# Reading a Mixed Surface: A Nanobody on a DUF3261 Domain

How does one small protein grip a surface that is greasy in one place and charged in the next? The target is a DUF3261 domain-containing protein from Halomonadaceae. Its site combines a strand carrying Val138, a loop ending in Leu171, an acidic loop with Asp75 and Asp77, and basic Arg30 and Arg80. A binder must bury the greasy parts while answering the charges.

Every structure and every outcome here is a computed prediction; nothing has been measured in a laboratory.

Target sequence: MNRIRYSLLFVVLLLASGCASQPSPPATLRQALLGLGDKAATRVLESPVLKDKTPQTLSSLVLLLPPSHVDPSLDIDSERFRESLTRGLLAKPPGPQVLDWAAEQPTSVTPSDHDSNQWILESRLETSGAPLQLSDRVLVPYRLTLSLRRPGDTRQQWQEQLSGAIDTTAL

The binder is a nanobody, numbered sequentially along its chain rather than by an antibody scheme. It is the first reference, and an edited version replaces it only when predicted to be better.

Starting binder sequence: QVQLQESGGGLVQPGGSLRLSCAASGFTSSISNMRWYRQAPGEEREFVAFIYISLGIINYADSVKGRFTISRDNGKNTLYLQMNSLKPEDTAVYFCVARASGGDASWGQGTQVTVSS

The two are predicted to dock like this:
Amino acid sequence: MNRIRYSLLFVVLLLASGCASQPSPPATLRQALLGLGDKAATRVLESPVLKDKTPQTLSSLVLLLPPSHVDPSLDIDSERFRESLTRGLLAKPPGPQVLDWAAEQPTSVTPSDHDSNQWILESRLETSGAPLQLSDRVLVPYRLTLSLRRPGDTRQQWQEQLSGAIDTTAL
Amino acid sequence: QVQLQESGGGLVQPGGSLRLSCAASGFTSSISNMRWYRQAPGEEREFVAFIYISLGIINYADSVKGRFTISRDNGKNTLYLQMNSLKPEDTAVYFCVARASGGDASWGQGTQVTVSS
């Protein structure tokens, strides 16, 4: 019993903590954002909302992406982050359709559309700790919150957080 | 549009000093960090020093720590590198690099520093 719990915790800690085996920081800001977008997209596509769908059902689903929230201290343009997330989602066919959504709420969707093929994917990229100074860069710990909800529903059907560090001084 | 112009390089004897300048123009938003890199012939580009303005952080490569000082003139958008106790191994082309908040980096053309007797 305890060995199984410690083994599961150890495996989860290694996977979740990534700190001991974290990949080398990317060389450029663009590469860092591509990597983050790919990680985020993978977690969205592995969500219970999307994971168990047939290819036909999945390709008929639509993810609506409102503007991302990005903490100003990360020095990342929120539109560049949203683009990296979109690219990550589109890089793995078959997958859902992805639409950038500028409206504060869906304009043509009503609460009675429970059978609709639309989901709202919200993303928040926030700092989660003090900056870590290295000799040639500064890493800022982050927490990325991803959530899926139906249009017209304020409840999140799925939410997950990713943690890591990003080189905010990357060129 | 964005331009970085290095100056202040030259020939100096070992133990001497030089002050490099980098004048930045054409930025439409705040500069978030500025750096010096150097590259000797046949070698890869090497980090020298940076200033991360939004967090007030300054760091140096170990090879120059205590000898080089990075500084900035806020009024003129100019970055400086004061280089003291110069050694032959400091011989390189020195590049200034700047990145605006949320933007891509811009590089200068470089200025040659030669430390030789």
């Amino acid at each position: 019993m305890n060995r199984i719990r410690y083994s599961l915790l150890f495996v989860v800690l290694l996977l979740a903590s990534g700190c001991a085996s974290q990949p080398s920081p990317p060389a450029t800001l663009r590469q860092a954002l591509l990597g983050l977008g790919d990680k985020a997209a993978t977690r969205v596509l592995e969500s219970p909302v999307l994971k168990d769908k047939t290819p036909q059902t999945l390709s008929s689903l639509v993810l609506l992406l409102p503007p991302s929230h990005v903490d100003p201290s990360l020095d990342i343009d929120s539109e560049r982050f949203r683009e990296s997330l979109t690219r990550g989602l589109l890089a793995k066919p078959p997958g859902p359709q992805v639409l950038d959504w500028a409206a504060e709420q869906p304009t043509s969707v009503t609460p009675s559309d429970h059978d609709s093929n639309q989901w709202i994917l919200e993303s928040r990229l926030e700092t989660s700790g003090a900056p870590l100074q290295l000799s040639d860069r500064v890493l800022v710990p982050y927490r990325l919150t991803l959530s899926l909800r139906r249009p017209g529903d304020t409840r999140q059907q799925w939410q997950e957080q990713l943690s890591g560090a990003i080189d905010t001084t990357a060129l | 549009q964005v331009q970085l112009q290095e100056s202040g390089g030259g020939l100096v004897q070992p133990g001497g000093s030089l002050r490099l300048s980098c004048a930045a123009s054409g930025f439409t938003s705040s500069i978030s960090n500025m750096r010096w890199y150097r590259q000797a012939p046949g070698e890869e580009r090497e980090f020298v020093a940076f200033i991360y303005i939004s967090l007030g952080i300054i760091n140096y490569a170990d090879s120059v720590k205590g000898r080089f000082t990075i500084s900035r003139d806020n009024g003129k958008n100019t970055l400086y590198l004061q280089m003291n106790s110069l050694k032959p191994e400091d011989t390189a082309v020195y590049f200034c690099v700047a990145r605006a908040s949320g933007g891509d980096a811009s590089w200068g053309q470089g200025t040659q520093v030669t430390v030789s007797s």

## CDR1, CDR3 and the strand-facing residues

Q: Two edits meet in the first mutant. S32G removes a small hydroxyl from CDR1, and R99E reverses a charge in CDR3. What happens?

A: The mutant is predicted to impair binding severely, so the reference stays. In the reference, binder Arg99 hydrogen-bonds to the backbone of target Thr168 and Ala170 and packs against Leu171, while Ser32 only grazes Asp75. The mutant has no reliable pose. Losing arginine's positive, hydrogen-bonding group is a likely cause, but the edits are not separated.

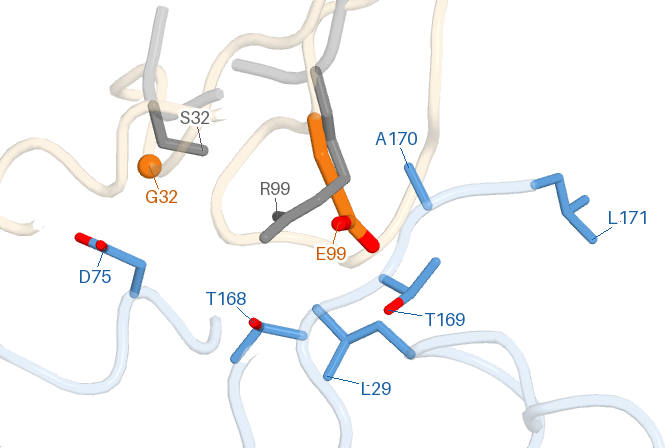
Close-up of S32G and R99E near target Leu29, Asp75, Thr168, Thr169, Ala170 and Leu171, with the old side chain gray, the new one orange and the target's residues blue. Only one of the repeated predictions is pictured each time, with dashes for its possible hydrogen bonds; the description keeps to bonds found in a majority of the models.

Q: R35N shortens a charged CDR1 side chain, and F50I trades an aromatic ring in CDR2 for a branched aliphatic one. Can the interface absorb both?

A: This pair comes out behind in the prediction, and the reference is kept. Binder Arg35 hydrogen-bonds to target Asp136 and Thr169 and lies against Leu171; Phe50 covers Asp136, Arg137 and Val138. No dependable placement replaces these contacts. Both new side chains are smaller, which probably costs contact, though the blame cannot be divided.

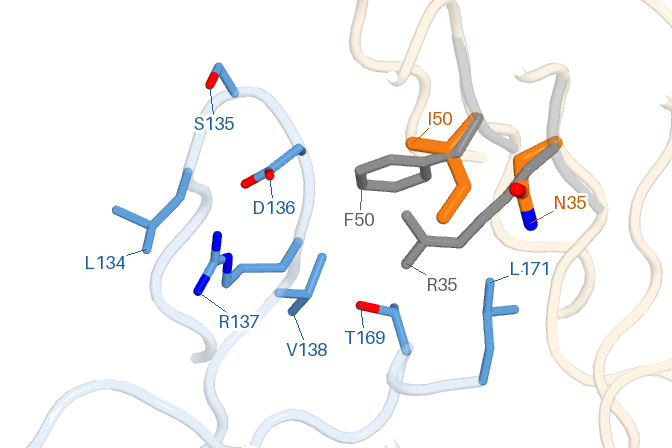
Close-up of R35N and F50I, the variant laid onto the earlier design's pose, near target Asp136, Arg137, Val138, Thr169 and Leu171.

## The tip of CDR3 and the CDR2 strand

Q: G103F puts a large aromatic ring where CDR3 had no side chain at all. Does the added bulk matter?

A: It is predicted to be neutral, and the reference does not change. Gly103 makes only faint contact with target Leu29 and Arg80, and Phe103 makes only faint contact with Arg80. The ring apparently finds little to cover in this setting.

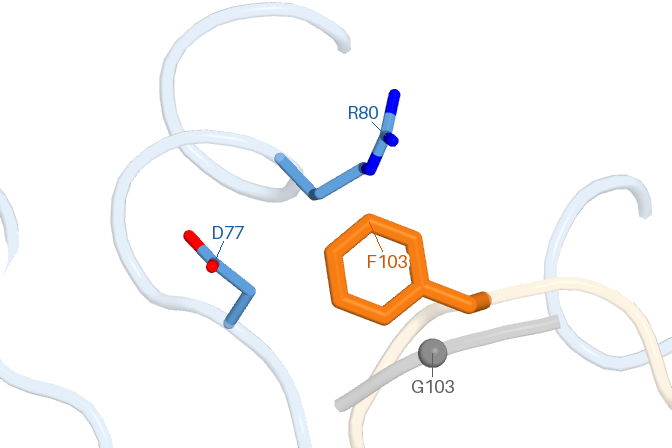
Close-up of G103F near target Asp77 and Arg80.

Q: What if the same glycine becomes methionine, G103M, while its neighbor changes from acid to base, D104K?

A: The modelled interface deteriorates, and the mutant is dropped. Binder Asp104 forms a salt bridge with target Arg80 in the reference, whereas the mutant's pose is too uncertain to read. Lysine would bring a positive charge towards a positive arginine, a plausible penalty, but G103M may contribute too.

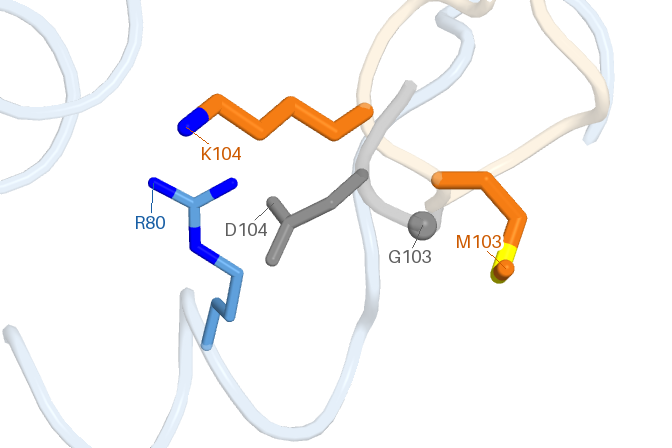
Close-up of G103M and D104K near target Arg80.

Q: F50M and I57L both keep CDR2 hydrophobic while changing side-chain shape. Is greasiness enough?

A: Evidently not in the prediction: this mutant falls far behind, and the reference remains. Phe50 packs on target Asp136, Arg137 and Val138, and Ile57 on Gln133 and Val138. The model settles on no pose for the replacements. Since both are still hydrophobic, shape probably matters here, although neither edit is tested alone.

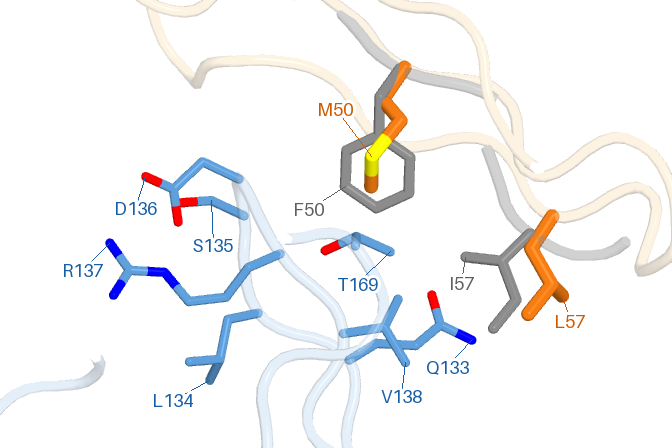
Close-up of F50M and I57L, the variant laid onto the earlier design's pose, near target Gln133, Asp136, Arg137 and Val138.

## Around the acidic loop

Q: G102D gives the CDR3 tip a negative charge, in a neighborhood holding both acids and an arginine. Which influence prevails?

A: The mutant is predicted to improve binding and becomes the new reference. Asp102 itself only grazes target Asp77 and Arg80, much as the glycine did. Elsewhere, binder Arg99 now packs on Leu29, and Ser101 gains a backbone-to-backbone hydrogen bond with Asp77. Attraction to Arg80 may help, but the contacts explain the gain only in part.

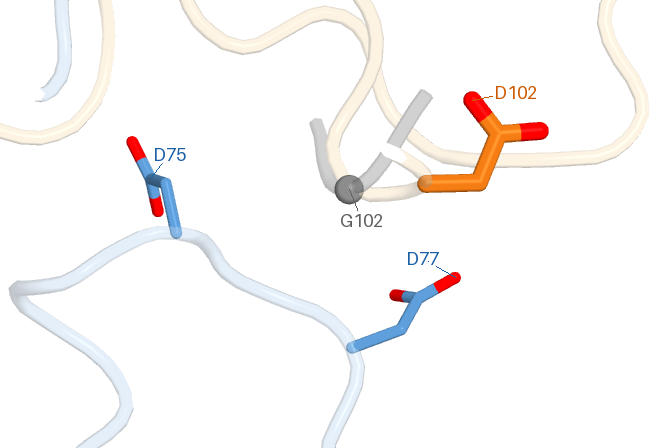
Close-up of G102D near target Asp75 and Asp77.

Q: With Asp102 in place, S32R and S54H swap two small serines, one in CDR1 and one in CDR2, for larger side chains. Do they fit?

A: Predicted binding is greatly weakened, and the reference holds. Both serines hydrogen-bond to target Asp75 beforehand, and Ser32 also packs on it. No trustworthy pose shows what the new side chains do. Arginine's bulk may crowd the site despite its favorable charge, but S54H shares the result.

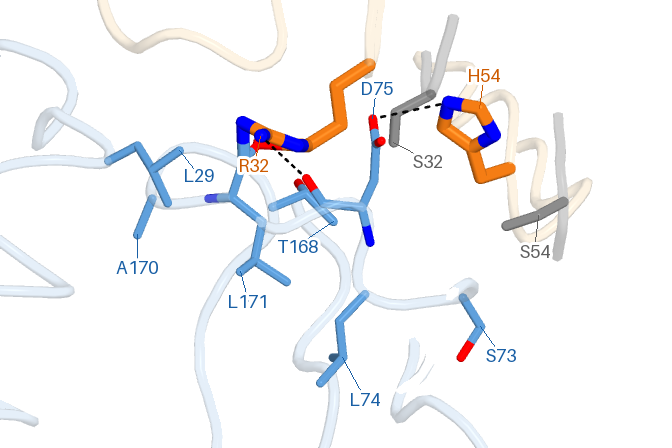
Close-up of S32R and S54H near target Leu29, Ser73, Leu74, Asp75, Thr168, Ala170 and Leu171.

Q: G103F returns, now joined by N33L, which makes a polar CDR1 position hydrophobic. Does the new company change the result?

A: This mutant comes out ahead in the prediction, and both edits are carried forward. Leu33 packs on target Thr169, as Asn33 did, and Phe103 now packs on Arg80. Binder Arg99 also gains a salt bridge with Asp75, while Ser101 loses its hydrogen bond with Asp77. More buried hydrophobic surface could explain the gain, but the pair does not reveal which edit matters.

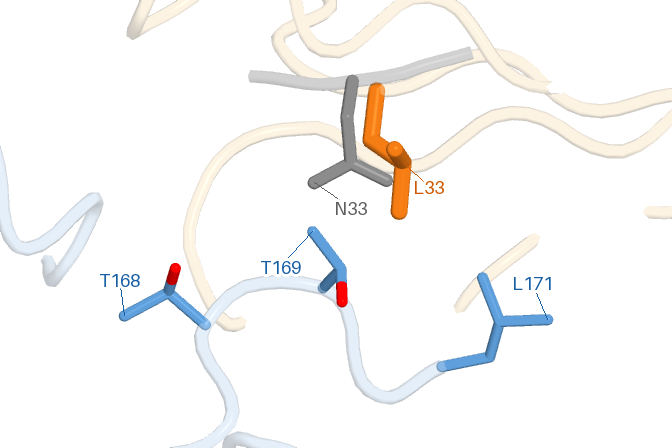
Close-up of N33L near target Thr168, Thr169 and Leu171.

Q: S54H is back as well, this time beside I53F, a larger hydrophobic side chain in CDR2. What now?

A: The pair is predicted to be beneficial and gives a new reference. His54 hydrogen-bonds to the backbone of target Pro72 and Asp75 and packs on Ser73 and Asp75, where Ser54 had one hydrogen bond to Asp75. Residue 53 has no steady target contact before or after. Histidine's larger polar ring probably helps, yet a contribution from I53F cannot be excluded.

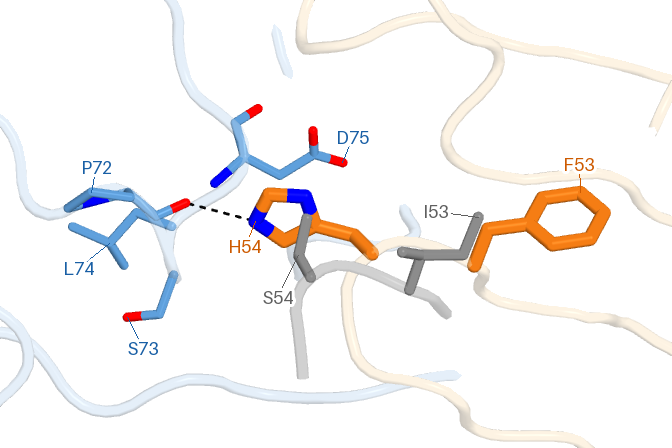
Close-up of I53F and S54H near target Pro72, Ser73, Leu74 and Asp75.

## The Leu171 end and the center of CDR2

Q: In CDR3, V97D places a charge where there was a greasy side chain, and R99A trims an arginine to a stub. How much does this region tolerate?

A: Very little, it seems: the mutant is predicted to be strongly deleterious, and the reference stands. Val97 packs on target Leu171; Arg99 packs on Leu29 and Leu171, bridges to Asp75 and hydrogen-bonds to the backbone of Thr168 and Ala170. No convincing pose survives. An acid facing leucine and a lost arginine are both plausible causes.

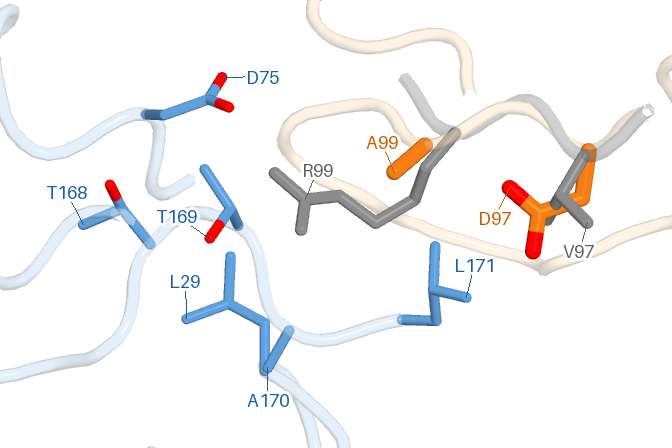
Close-up of V97D and R99A, the variant laid onto the earlier design's pose, near target Leu29, Asp75, Thr168, Ala170 and Leu171.

Q: Y52E and H54R alter two CDR2 residues facing the acidic loop, one becoming negative and the other positive. Do the charges balance out?

A: No; the modelled interface deteriorates sharply, and neither edit is kept. Tyr52 had contacted target Asp75, Val138, Thr168 and Thr169, but Glu52 packs only on Thr169 and sits near the like-charged Asp75. Arg54 does form a salt bridge with Asp75. That gain apparently cannot repay the loss of tyrosine's broad contacts.

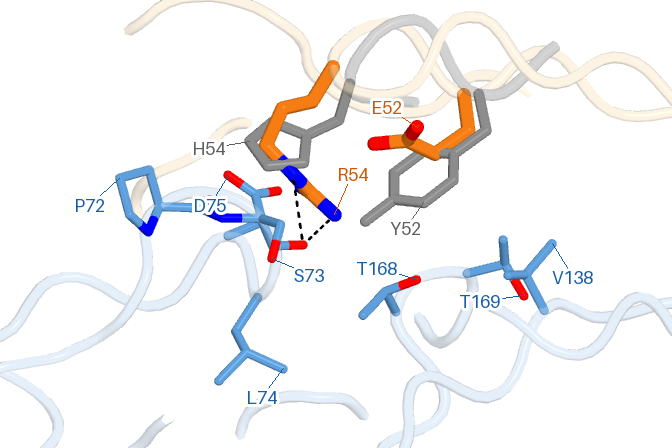
Close-up of Y52E and H54R near target Pro72, Ser73, Asp75, Val138, Thr168 and Thr169.

## CDR3's acids and CDR1's serine

Q: D104G erases a charged side chain near the end of CDR3. Is that charge needed?

A: The mutant is predicted to be neutral, so the reference is unchanged. Asp104 bridges to target Arg30, and Gly104 has no steady contact; binder Asn59 also loses a hydrogen bond to the backbone of Ser135. A charge pair near the surface may be worth little once water's competition is counted.

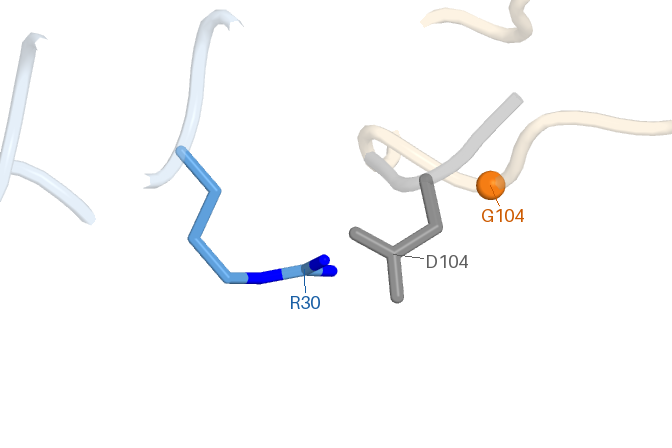
Close-up of D104G near target Arg30.

Q: S32Y enlarges the CDR1 serine, while D102G takes the CDR3 tip back to glycine. Can one offset the other?

A: The pair is predicted to weaken binding, and the reference remains. Tyr32 packs on target Asp75 and hydrogen-bonds to the backbone of Thr168. Asp102, however, had packed on Leu29, Leu33, Ile76 and Arg80, bridged to Arg80 and hydrogen-bonded to the backbone of Asp77; Gly102 barely reaches the last two. Losing that acid is a likely cost, though S32Y may add its own.

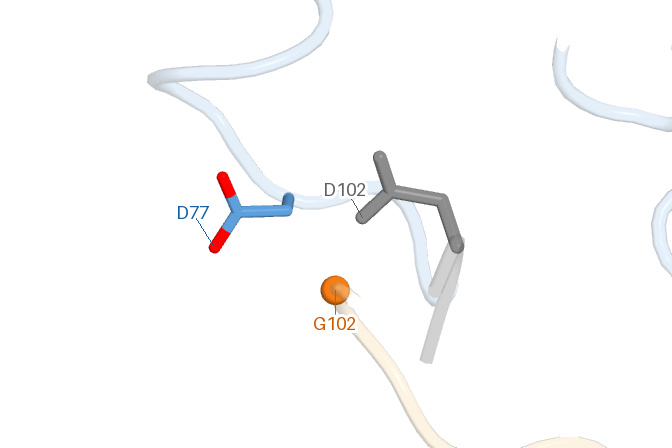
Close-up of D102G, the old binder laid onto the new pose, near target Asp77.

Q: S32G now stands alone. How much can one hydroxyl be worth?

A: Enough to notice: the mutant comes out behind in the prediction and is not adopted. Ser32's hydrogen bond to target Asp75 disappears, leaving glycine with slight contact. Binder Tyr52 also loses its hydrogen bonds to Asp75 and the backbone of Thr168. Loss of a polar group beside an acid is a reasonable explanation.

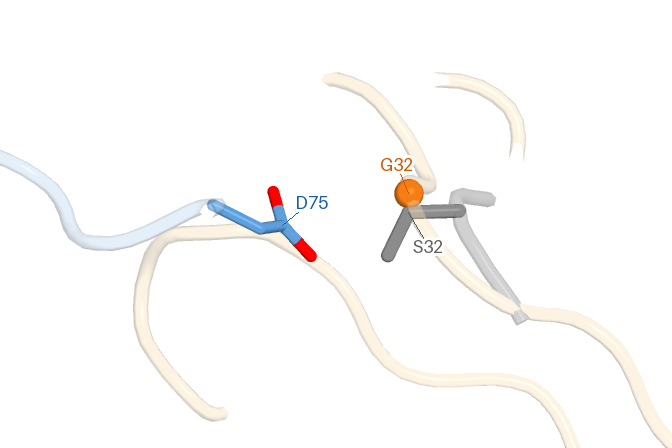
Close-up of S32G near target Asp75.

## Across the paratope once more

Q: Y52K offers a positive charge near an acid, and I57E puts a negative charge on the CDR2 strand. Does either suit its place?

A: Together they are predicted to impair binding badly, and the reference is retained. Tyr52 spans target Asp75, Val138, Thr168 and Thr169; Ile57 packs on Gln133 and Val138. The mutant yields no dependable pose. Replacing two contact-rich, largely nonpolar side chains with charged ones probably sacrifices burial, but their shares are unknown.

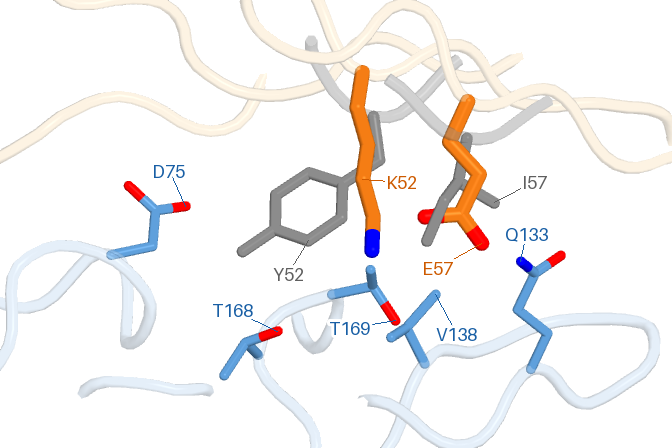
Close-up of Y52K and I57E, the variant laid onto the earlier design's pose, near target Asp75, Gln133, Val138, Thr168 and Thr169.

Q: R99Y, on its own, exchanges a long charged side chain for an aromatic one that can still hydrogen-bond. Is it a fair substitute?

A: Far from it: predicted binding is greatly weakened, and arginine stays. Tyr99 still packs on target Leu171, but the salt bridge with Asp75, the backbone hydrogen bonds to Thr168 and Ala170, and the packing on Leu29 all vanish. Tyrosine lacks the positive charge that answers Asp75.

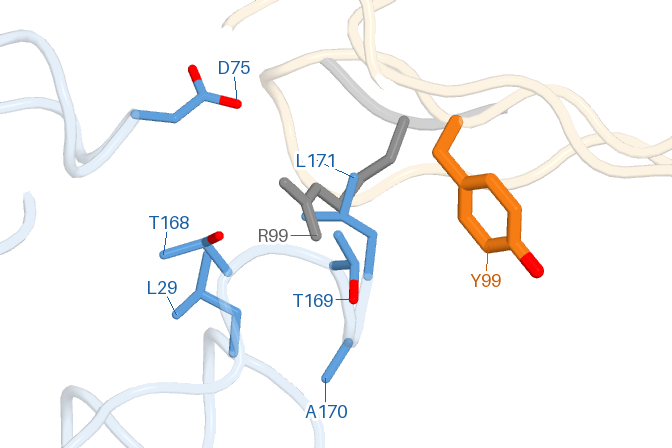
Close-up of R99Y near target Leu29, Asp75, Thr168, Thr169, Ala170 and Leu171.

Q: S32G appears again, paired with L55N, which makes a hydrophobic CDR2 side chain polar. What does the pair do?

A: It is predicted to be strongly deleterious, and the reference stands. Leu55's packing on target Pro131 is lost, as is Ser32's hydrogen bond to Asp75. S32G alone is already unfavorable; the larger drop suggests that L55N adds a cost, perhaps because asparagine is less hydrophobic.

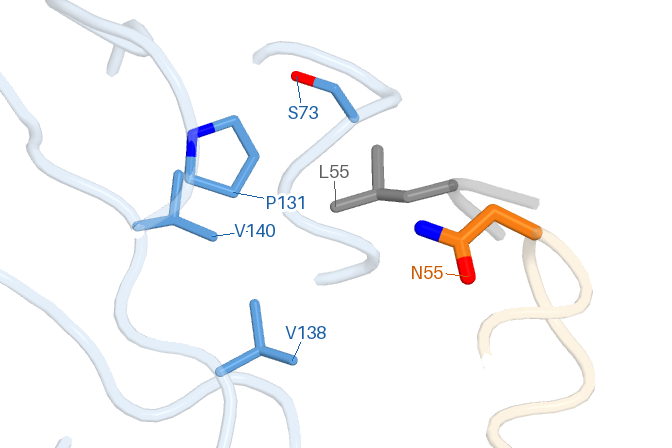
Close-up of L55N near target Ser73, Pro131, Val138 and Val140.

## The complete interface

The last reference is the overall best, predicted to be far better than the start. It carries G102D, N33L, G103F, I53F and S54H.

Final binder sequence: QVQLQESGGGLVQPGGSLRLSCAASGFTSSISLMRWYRQAPGEEREFVAFIYFHLGIINYADSVKGRFTISRDNGKNTLYLQMNSLKPEDTAVYFCVARASDFDASWGQGTQVTVSS

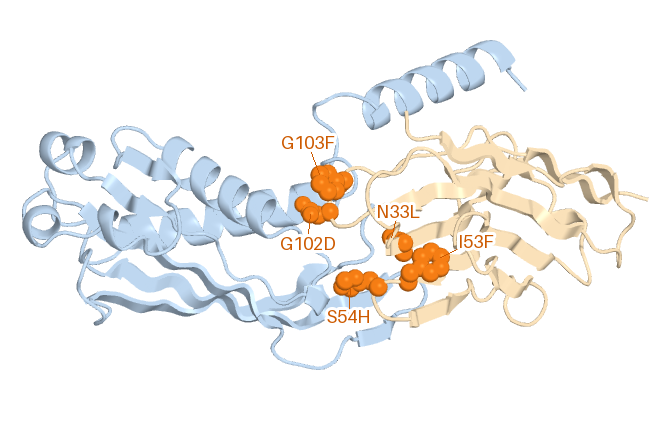
The whole final complex, with the target pale blue, the binder pale orange and the side chains that differ from the start shown as orange spheres.

## What this target wants from a binder

The predictions most clearly favor arginine at binder position 99, where it meets target Asp75, Leu29, Leu171 and the backbone of Thr168 and Ala170. Tyrosine alone fails there, and glutamate and alanine fail in pairs. Position 32 favors a small polar serine beside Asp75: glycine alone is worse, while arginine and tyrosine appear only in losing pairs.

In CDR2, the predictions favor keeping tyrosine at 52, phenylalanine at 50 and isoleucine at 57 against the strand and its neighboring loops. Every replacement tried there loses, but always in company, so the individual costs remain uncertain. The same caution covers Arg35, Val97 and Leu55.

At the CDR3 tip, an acid at 102 is favored near Arg80, while Asp104 looks dispensable. Leu33 with Phe103, and Phe53 with His54, are supported as pairs. Phe103 was neutral alone in the starting binder, and His54 failed beside Arg32, so context matters.

What to avoid, then, is giving up Arg99 or trimming Ser32. Charges on the greasy CDR2 face and opposite Leu171 also look risky, as does assuming that one new salt bridge can pay for lost packing.